# A minibinder on the strand edge of peptide deformylase

The binder covers an exposed β-strand of a gammaproteobacterial peptide deformylase, along with the neighboring strands, where aliphatic side chains sit among lysines. No laboratory measurement stands behind what follows: every structure and every effect comes from computer prediction.

Target: MAILEILKYPHTNLKKKVEKINIINNNIINITNSMIETMIHNNGIGLAAPQVNINKQIIVISINEKIKPLILINPIIILKKGITTNTEGCLSFPDVFVKVKRNKIIKVIFFDLNGKKNLFLADNLLSICIQHEIDHLNGITLYDKMSTLKKKLIQK

Starting binder: QSKYFLFSFDDSGSLEENFKEFVKKVKEYEKEFLKQPFSDEFKKIILELLFISFLEIYNFDITF

Folding the sequences together gives this model.
Amino acid sequence: MAILEILKYPHTNLKKKVEKINIINNNIINITNSMIETMIHNNGIGLAAPQVNINKQIIVISINEKIKPLILINPIIILKKGITTNTEGCLSFPDVFVKVKRNKIIKVIFFDLNGKKNLFLADNLLSICIQHEIDHLNGITLYDKMSTLKKKLIQK
Amino acid sequence: QSKYFLFSFDDSGSLEENFKEFVKKVKEYEKEFLKQPFSDEFKKIILELLFISFLEIYNFDITF
């Protein structure tokens, strides 16, 4: 597996809504493993496939050092409860930090690499991270969460 | 601290086998979730919504 290049703002491919995965083959498995290595190498807690120029609905999340990363294929949020505000960073926006409102608790249905359906209920940081990464699958980034002033500051 | 619940549905397994595993996972999660600094009403709502999730994932119609 290889460390992938992380796309940085203002790369236009960060704005694309990516496609569902219809078949989990060896190519998808290899991409996913490379995404995990890339996330860990960059000390990230989450990475979405569009950030590495892959037009597929794949997210990887690092829960902690002792647990294998969570892999979410074709994720769909089916429940959102509560509100929390946290400062978020992103590997595609170096040195940028944005206060973002997210749902405090979510339920997500997704497929794993074995093609099995999974239900995930998460709160707080994991909820925030998954919502952040799902935004990437829809072409939504921290740029879309910024104030007008902050947008102007990063465009220089 | 973030807490989470994860359940993997096996489409080839029986309904009973999947439900037994789901209940086991819910009981494990409940022990830790009840320690969280949420209101008792919020905790009750979330646990009720979690029990409904077995029907949601069982009936979920995402196909590859």

The binder's strand pairs with target residues K117 to D123, while its second helix lies across target L79, I105, K107, L119 and L121. Each design is made from, and compared with, the template, meaning the best design so far. All substitutions are in the binder.

## 1. Y4I

Y4I, in the binder's strand, comes out behind in the prediction. Tyrosine rests against target I63, F120 and L126, whereas isoleucine reaches only F120 and L126. Binder S2 also loses its hydrogen bonds to the backbone of target D123, L125 and L126. The shorter, branched side chain may seat this end of the strand less well.

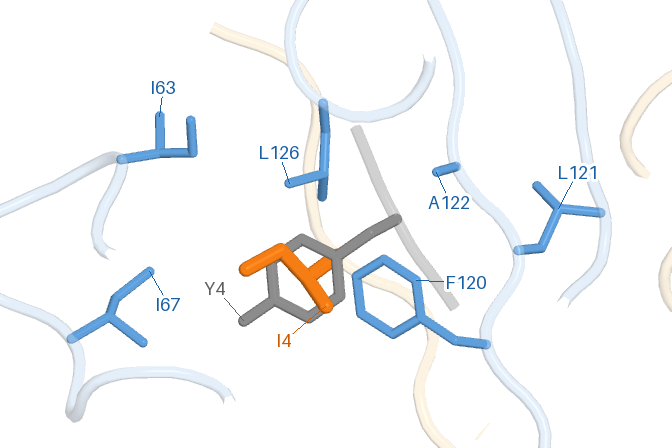
Y4I near target I63, F120 and L126, with the old side chain gray, the new one orange and target residues blue. Only one of the repeated predictions is pictured each time, with dashes for its possible hydrogen bonds; the text goes by what most predictions agree on, which may be fewer bonds.

## 2. F42Y

With F42Y, in the second helix, computed binding goes up. Phenylalanine lies against target I105; tyrosine keeps that contact, adds K104 and hydrogen-bonds to D123. The hydroxyl probably finds a polar partner while the ring goes on covering a nonpolar patch. F42Y enters the template.

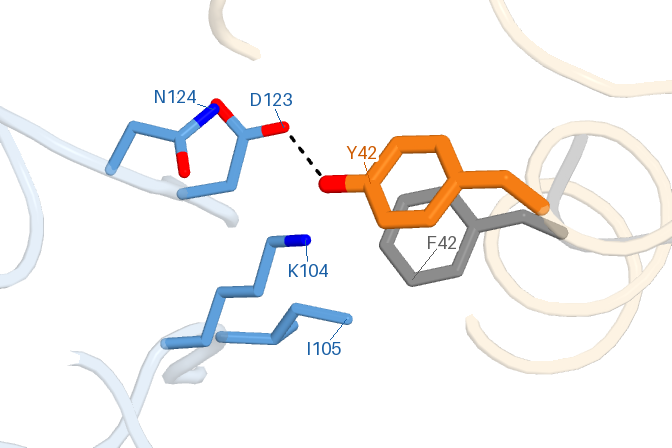
F42Y with target K104, I105 and D123, the old binder overlaid on the new pose.

## 3. F5W/L6A/I52M/I62L

F5W/L6A/I52M/I62L is disfavored by the calculation. In the strand, W5 preserves the contacts with target L119 and L121, but A6 keeps only F120, giving up F110 and N118. In the helix, M52 stays peripheral and L62 adds target K117 to its contact with F111. Lost coverage at position 6 could contribute, though no substitution is isolated.

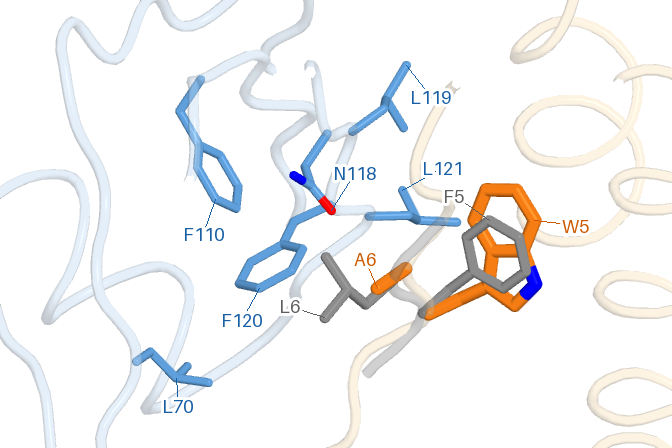
F5W and L6A beside target F110, N118, L119, F120 and L121.

## 4. S8H/D10Y/I45E/S53I

S8H/D10Y/I45E/S53I falls far behind in the prediction, and the complex cannot be modelled reliably. In the template, strand residue S8 hydrogen-bonds to target N118 and loop residue D10 grazes K116. On the helix, I45 meets target K81 and S53 hydrogen-bonds to K107. Isoleucine at 53 cannot supply that hydroxyl and may crowd target L119, one possible cause among several.

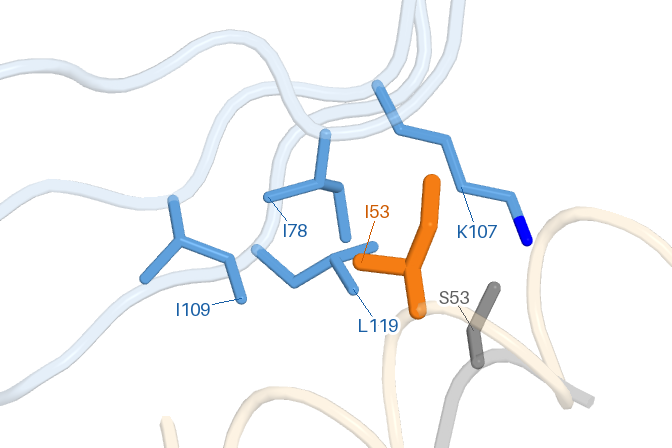
S53I near target K107 and L119, the variant overlaid on the earlier pose.

## 5. F5L/L6R/T63N/F64Q

The modelled interaction gets much weaker with F5L/L6R/T63N/F64Q, leaving the binder's placement uncertain. The strand loses the F5 ring beside target L119 and gains a charge where L6 lay against F110 and F120. At the C-terminus, T63 has little contact, while F64 covers target N22, I24 and F111. These effects cannot be separated here.

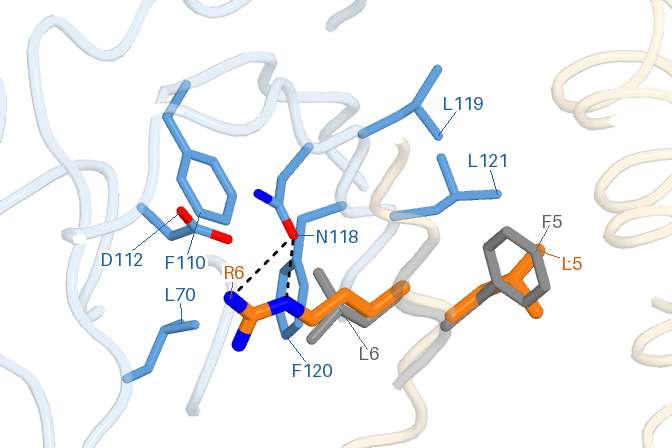
L6R and F5L with target F110, N118, L119 and F120.

## 6. F7L/I57M/Y58D/I62V

F7L/I57M/Y58D/I62V is predicted to impair binding severely, and no dependable pose emerges. In the template, F7 pairs through its backbone with target L119, I57 spans K117 to L119, Y58 skims K117 and I62 touches F111. Reshaping these side chains together may disturb how the binder's helix sits against its own strand.

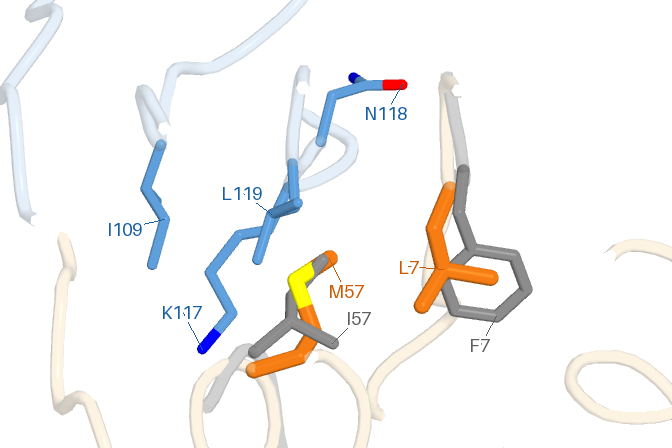
I57M and F7L near target K117, N118 and L119.

## 7. L6Q

L6Q leaves computed binding about level. Leucine contacts target F110, N118 and F120; glutamine drops F110, keeps F120 and hydrogen-bonds to N118. The new polar contact appears to offset the lost nonpolar one. The template is unchanged.

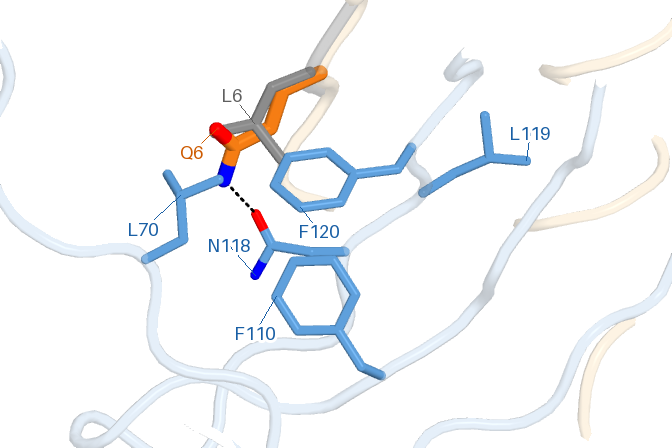
L6Q among target F110, N118 and F120.

## 8. Y4F/L6F/Y42F/Y58W

Y4F/L6F/Y42F/Y58W is strongly disfavored by the calculation, with no trustworthy arrangement of the complex. Y42F reverses the gain of design 2, removing the hydroxyl that bonds to target D123. Positions 4 and 58 lose their hydroxyls too, and a ring replaces L6 beside target F110 and F120. Staying aromatic or nonpolar is evidently not enough.

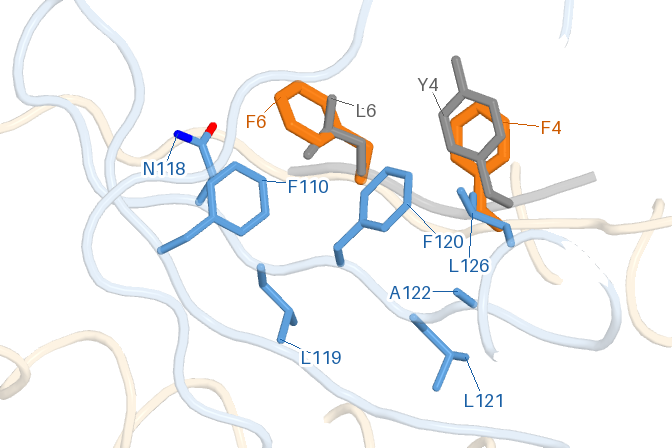
L6F and Y4F beside target F110, F120 and L126.

## 9. L49R

Computed binding drops sharply with L49R, in the second helix. Leucine nestles among target L79, K107 and L121. Arginine retains L79 and the backbone hydrogen bond to K107, but no longer fits against K107 or L121. Binder I46 and L50 also lose their contacts with target I105 and L121, respectively. A positive charge probably suits neither this nonpolar patch nor the lysine bordering it.

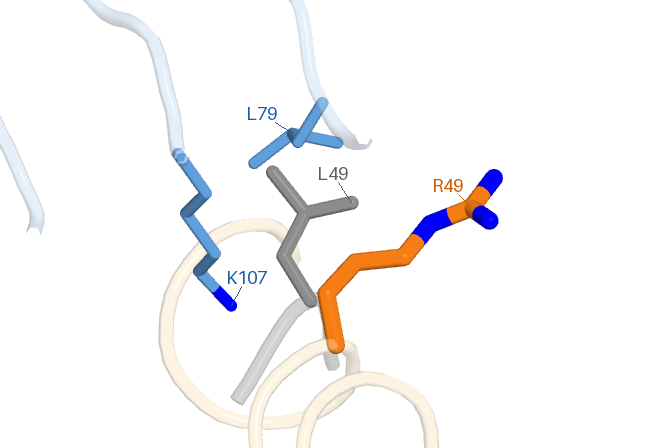
L49R with target L79 and K107, the old binder overlaid on the new pose.

## 10. F7D

F7D makes the modelled interaction far weaker, and the binder has no reliable position. F7 engages target L119 through backbone hydrogen bonding, which aspartate could in principle preserve. However, aspartate is a poor strand former, and the ring may support the binder's own fold, so the damage could be indirect.

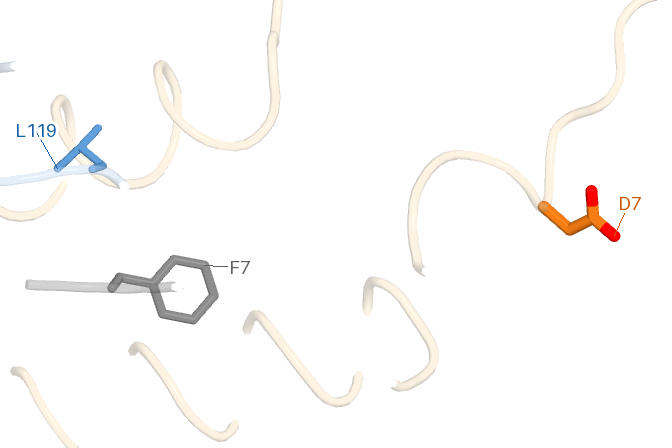
F7D near target L119, the variant overlaid on the earlier pose.

## 11. L50F/I57R/Y58F/F64M

L50F/I57R/Y58F/F64M comes out far behind in the prediction, without a credible binding geometry. On the helix, a larger ring replaces L50 against target L121, a positive charge replaces I57 beside K117, and Y58 loses its hydroxyl. The terminal ring against target I24 and F111 also goes. Crowding and repulsion are plausible but unconfirmed.

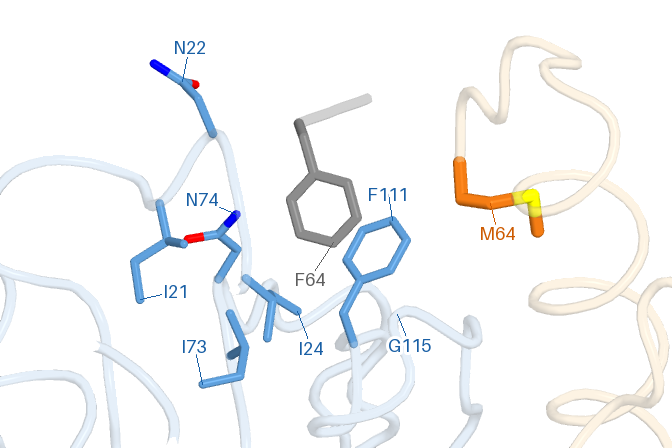
F64M near target N22, I24 and F111, the variant overlaid on the earlier pose.

## 12. F5V

F5V is predicted to impair binding substantially. Valine maintains backbone pairing with target L121 but misses L119, which phenylalanine touches. Binder S8, Y42 and I46 also lose contacts with target N118, I105 and L121, respectively, although the N-terminus gains bonds to D123. The spread of changes suggests that bulk at position 5 helps position both strand and helix.

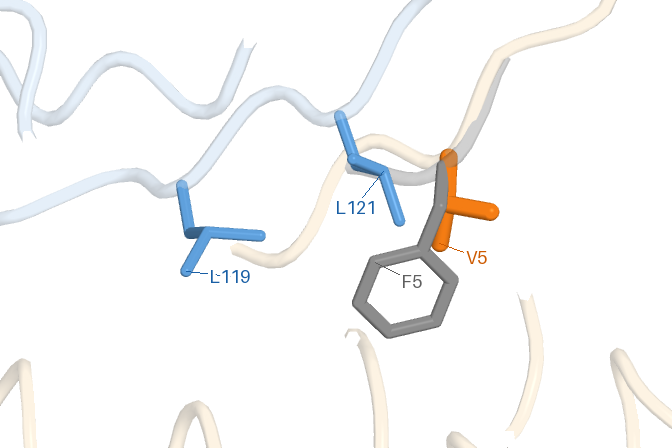
F5V beside target L119 and L121.

## 13. L6F/F9M/D10Q/L49R

With L6F/F9M/D10Q/L49R, computed binding goes far down and the pose is unresolved. L49R, which removes the leucine among target L79, K107 and L121, is very costly alone and may be sufficient explanation. Little can be learned about position 6, or about the loop where F9 pairs with target K117 and D10 brushes K116.

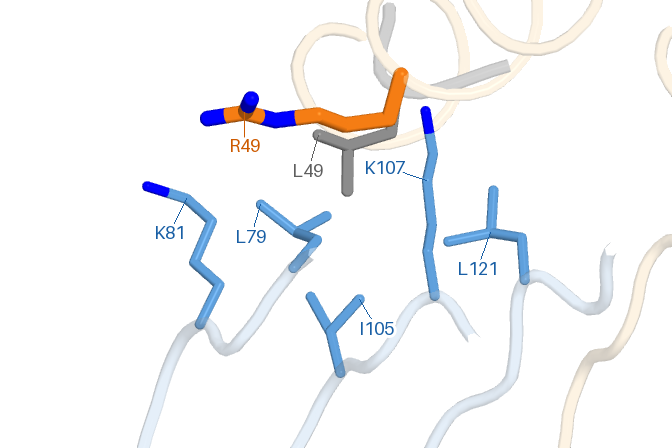
L49R among target L79, K107 and L121.

## 14. F33L

F33L makes essentially no difference to the prediction. The position is in the first helix, and neither side chain contacts the target consistently. Leucine presumably serves the fold well enough, and the template keeps F33.

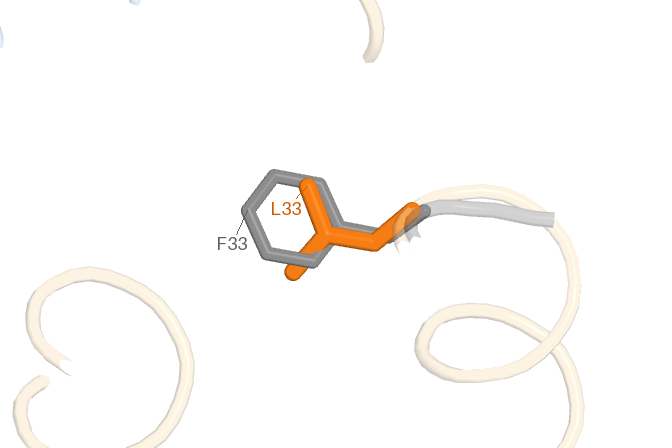
F33L, with no target residue close enough to draw.

## 15. Y58F

Y58F, in the second helix, is heavily disfavored by the calculation. Both rings only graze target K117, so the contacts do not explain the loss. The result does show that changing Y58 could have contributed in designs 6, 8 and 11.

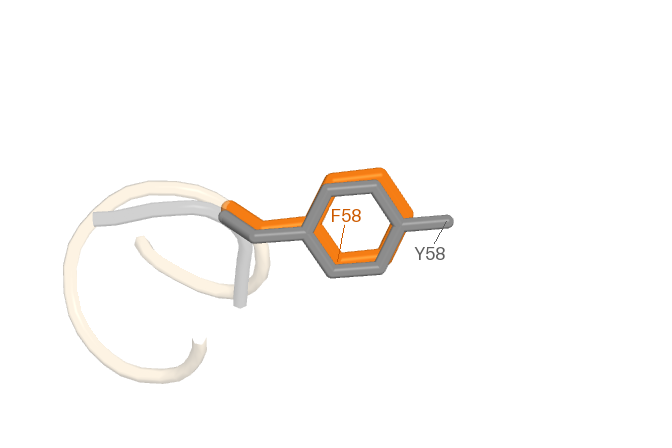
Y58F, with no target residue within drawing range.

## 16. K3H/L6Q/S8T/F64Q

The modelled interaction gets stronger with K3H/L6Q/S8T/F64Q. Where K3 hardly meets target D123, H3 forms backbone hydrogen bonds with it, and binder Q1 and S2 gain bonds to N124 and D123. Q6 again trades target F110 for a hydrogen bond to N118. T8 keeps serine's bond to N118 while also leaning against K116 and N118. Q64 gives up target N22, I24 and F111.

Since L6Q alone is neutral, the gain probably involves the other substitutions, perhaps through more complete strand pairing. All of them enter the template.

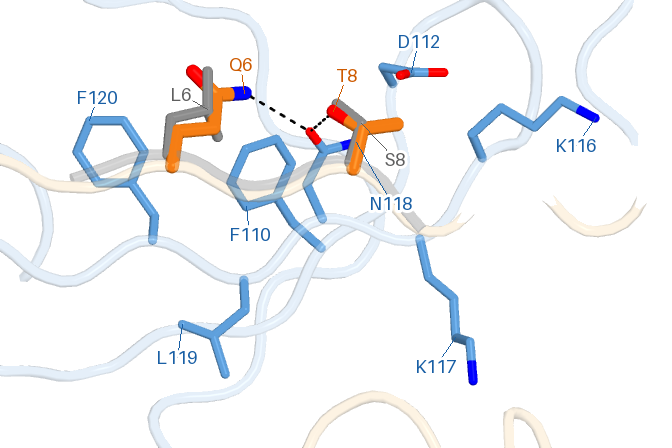
L6Q and S8T with target K116, N118 and F120.

## 17. D61V

D61V, near the end of the second helix, is predicted to improve binding. Aspartate has no lasting target contact, whereas valine lies against target K117. Binder D11 gains a salt bridge to that lysine as F9 and I57 stop resting against it. K117 appears to settle with valine beside its hydrocarbon stem and aspartate at its charged tip. D61V is carried forward.

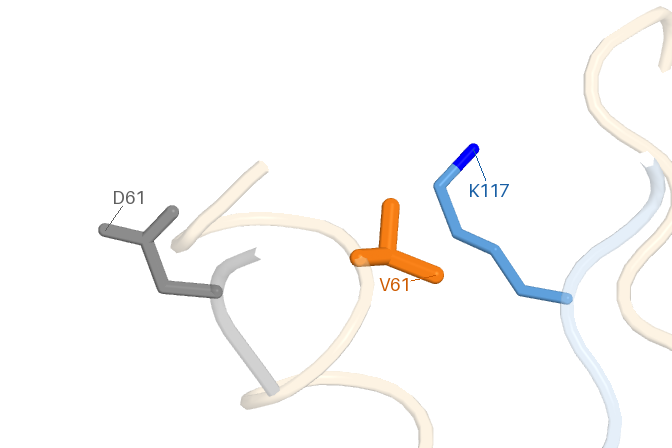
D61V with target K117, the old binder overlaid on the new pose.

## The resulting binder

Design 17 is the best overall. It carries K3H/L6Q/S8T/F42Y/D61V/F64Q and comes out far ahead of the start in the prediction, with a confidently modelled interface.

Final binder: QSHYFQFTFDDSGSLEENFKEFVKKVKEYEKEFLKQPFSDEYKKIILELLFISFLEIYNFVITQ

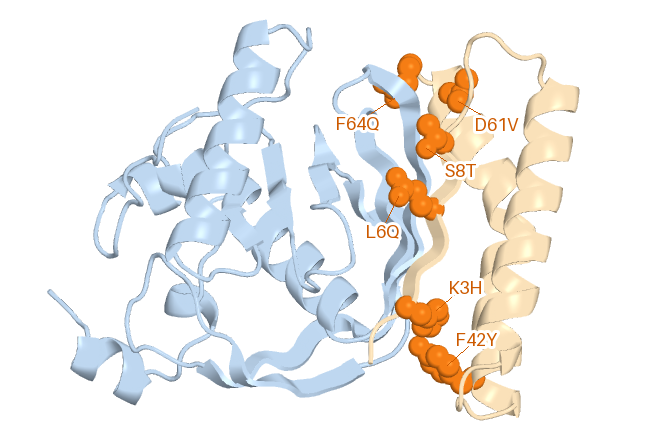
The final complex, with the target pale blue, the binder pale orange and side chains that differ from the start as orange spheres.

## What the target asks of a binder

The predictions favor a strand that pairs along target K117 to D123, with aromatic side chains retained at binder positions 4, 5 and 7. Position 6 accepts leucine or glutamine. H3 and T8 suit target D123 and N118, though their individual value is untested.

On the helix, the predictions favor tyrosine at 42, reaching both target I105 and D123, leucine at 49 against L79 and L121, and valine at 61 beside K117. The best design also keeps nonpolar I46, L50 and I57 over target I105, L121 and L119, with S53 and E56 as polar partners for K107.

The calculations argue against a positive charge at 49, aspartate at 7, and small branched residues at 4 or 5. They also favor leaving Y58 intact, despite its minimal contact with the target.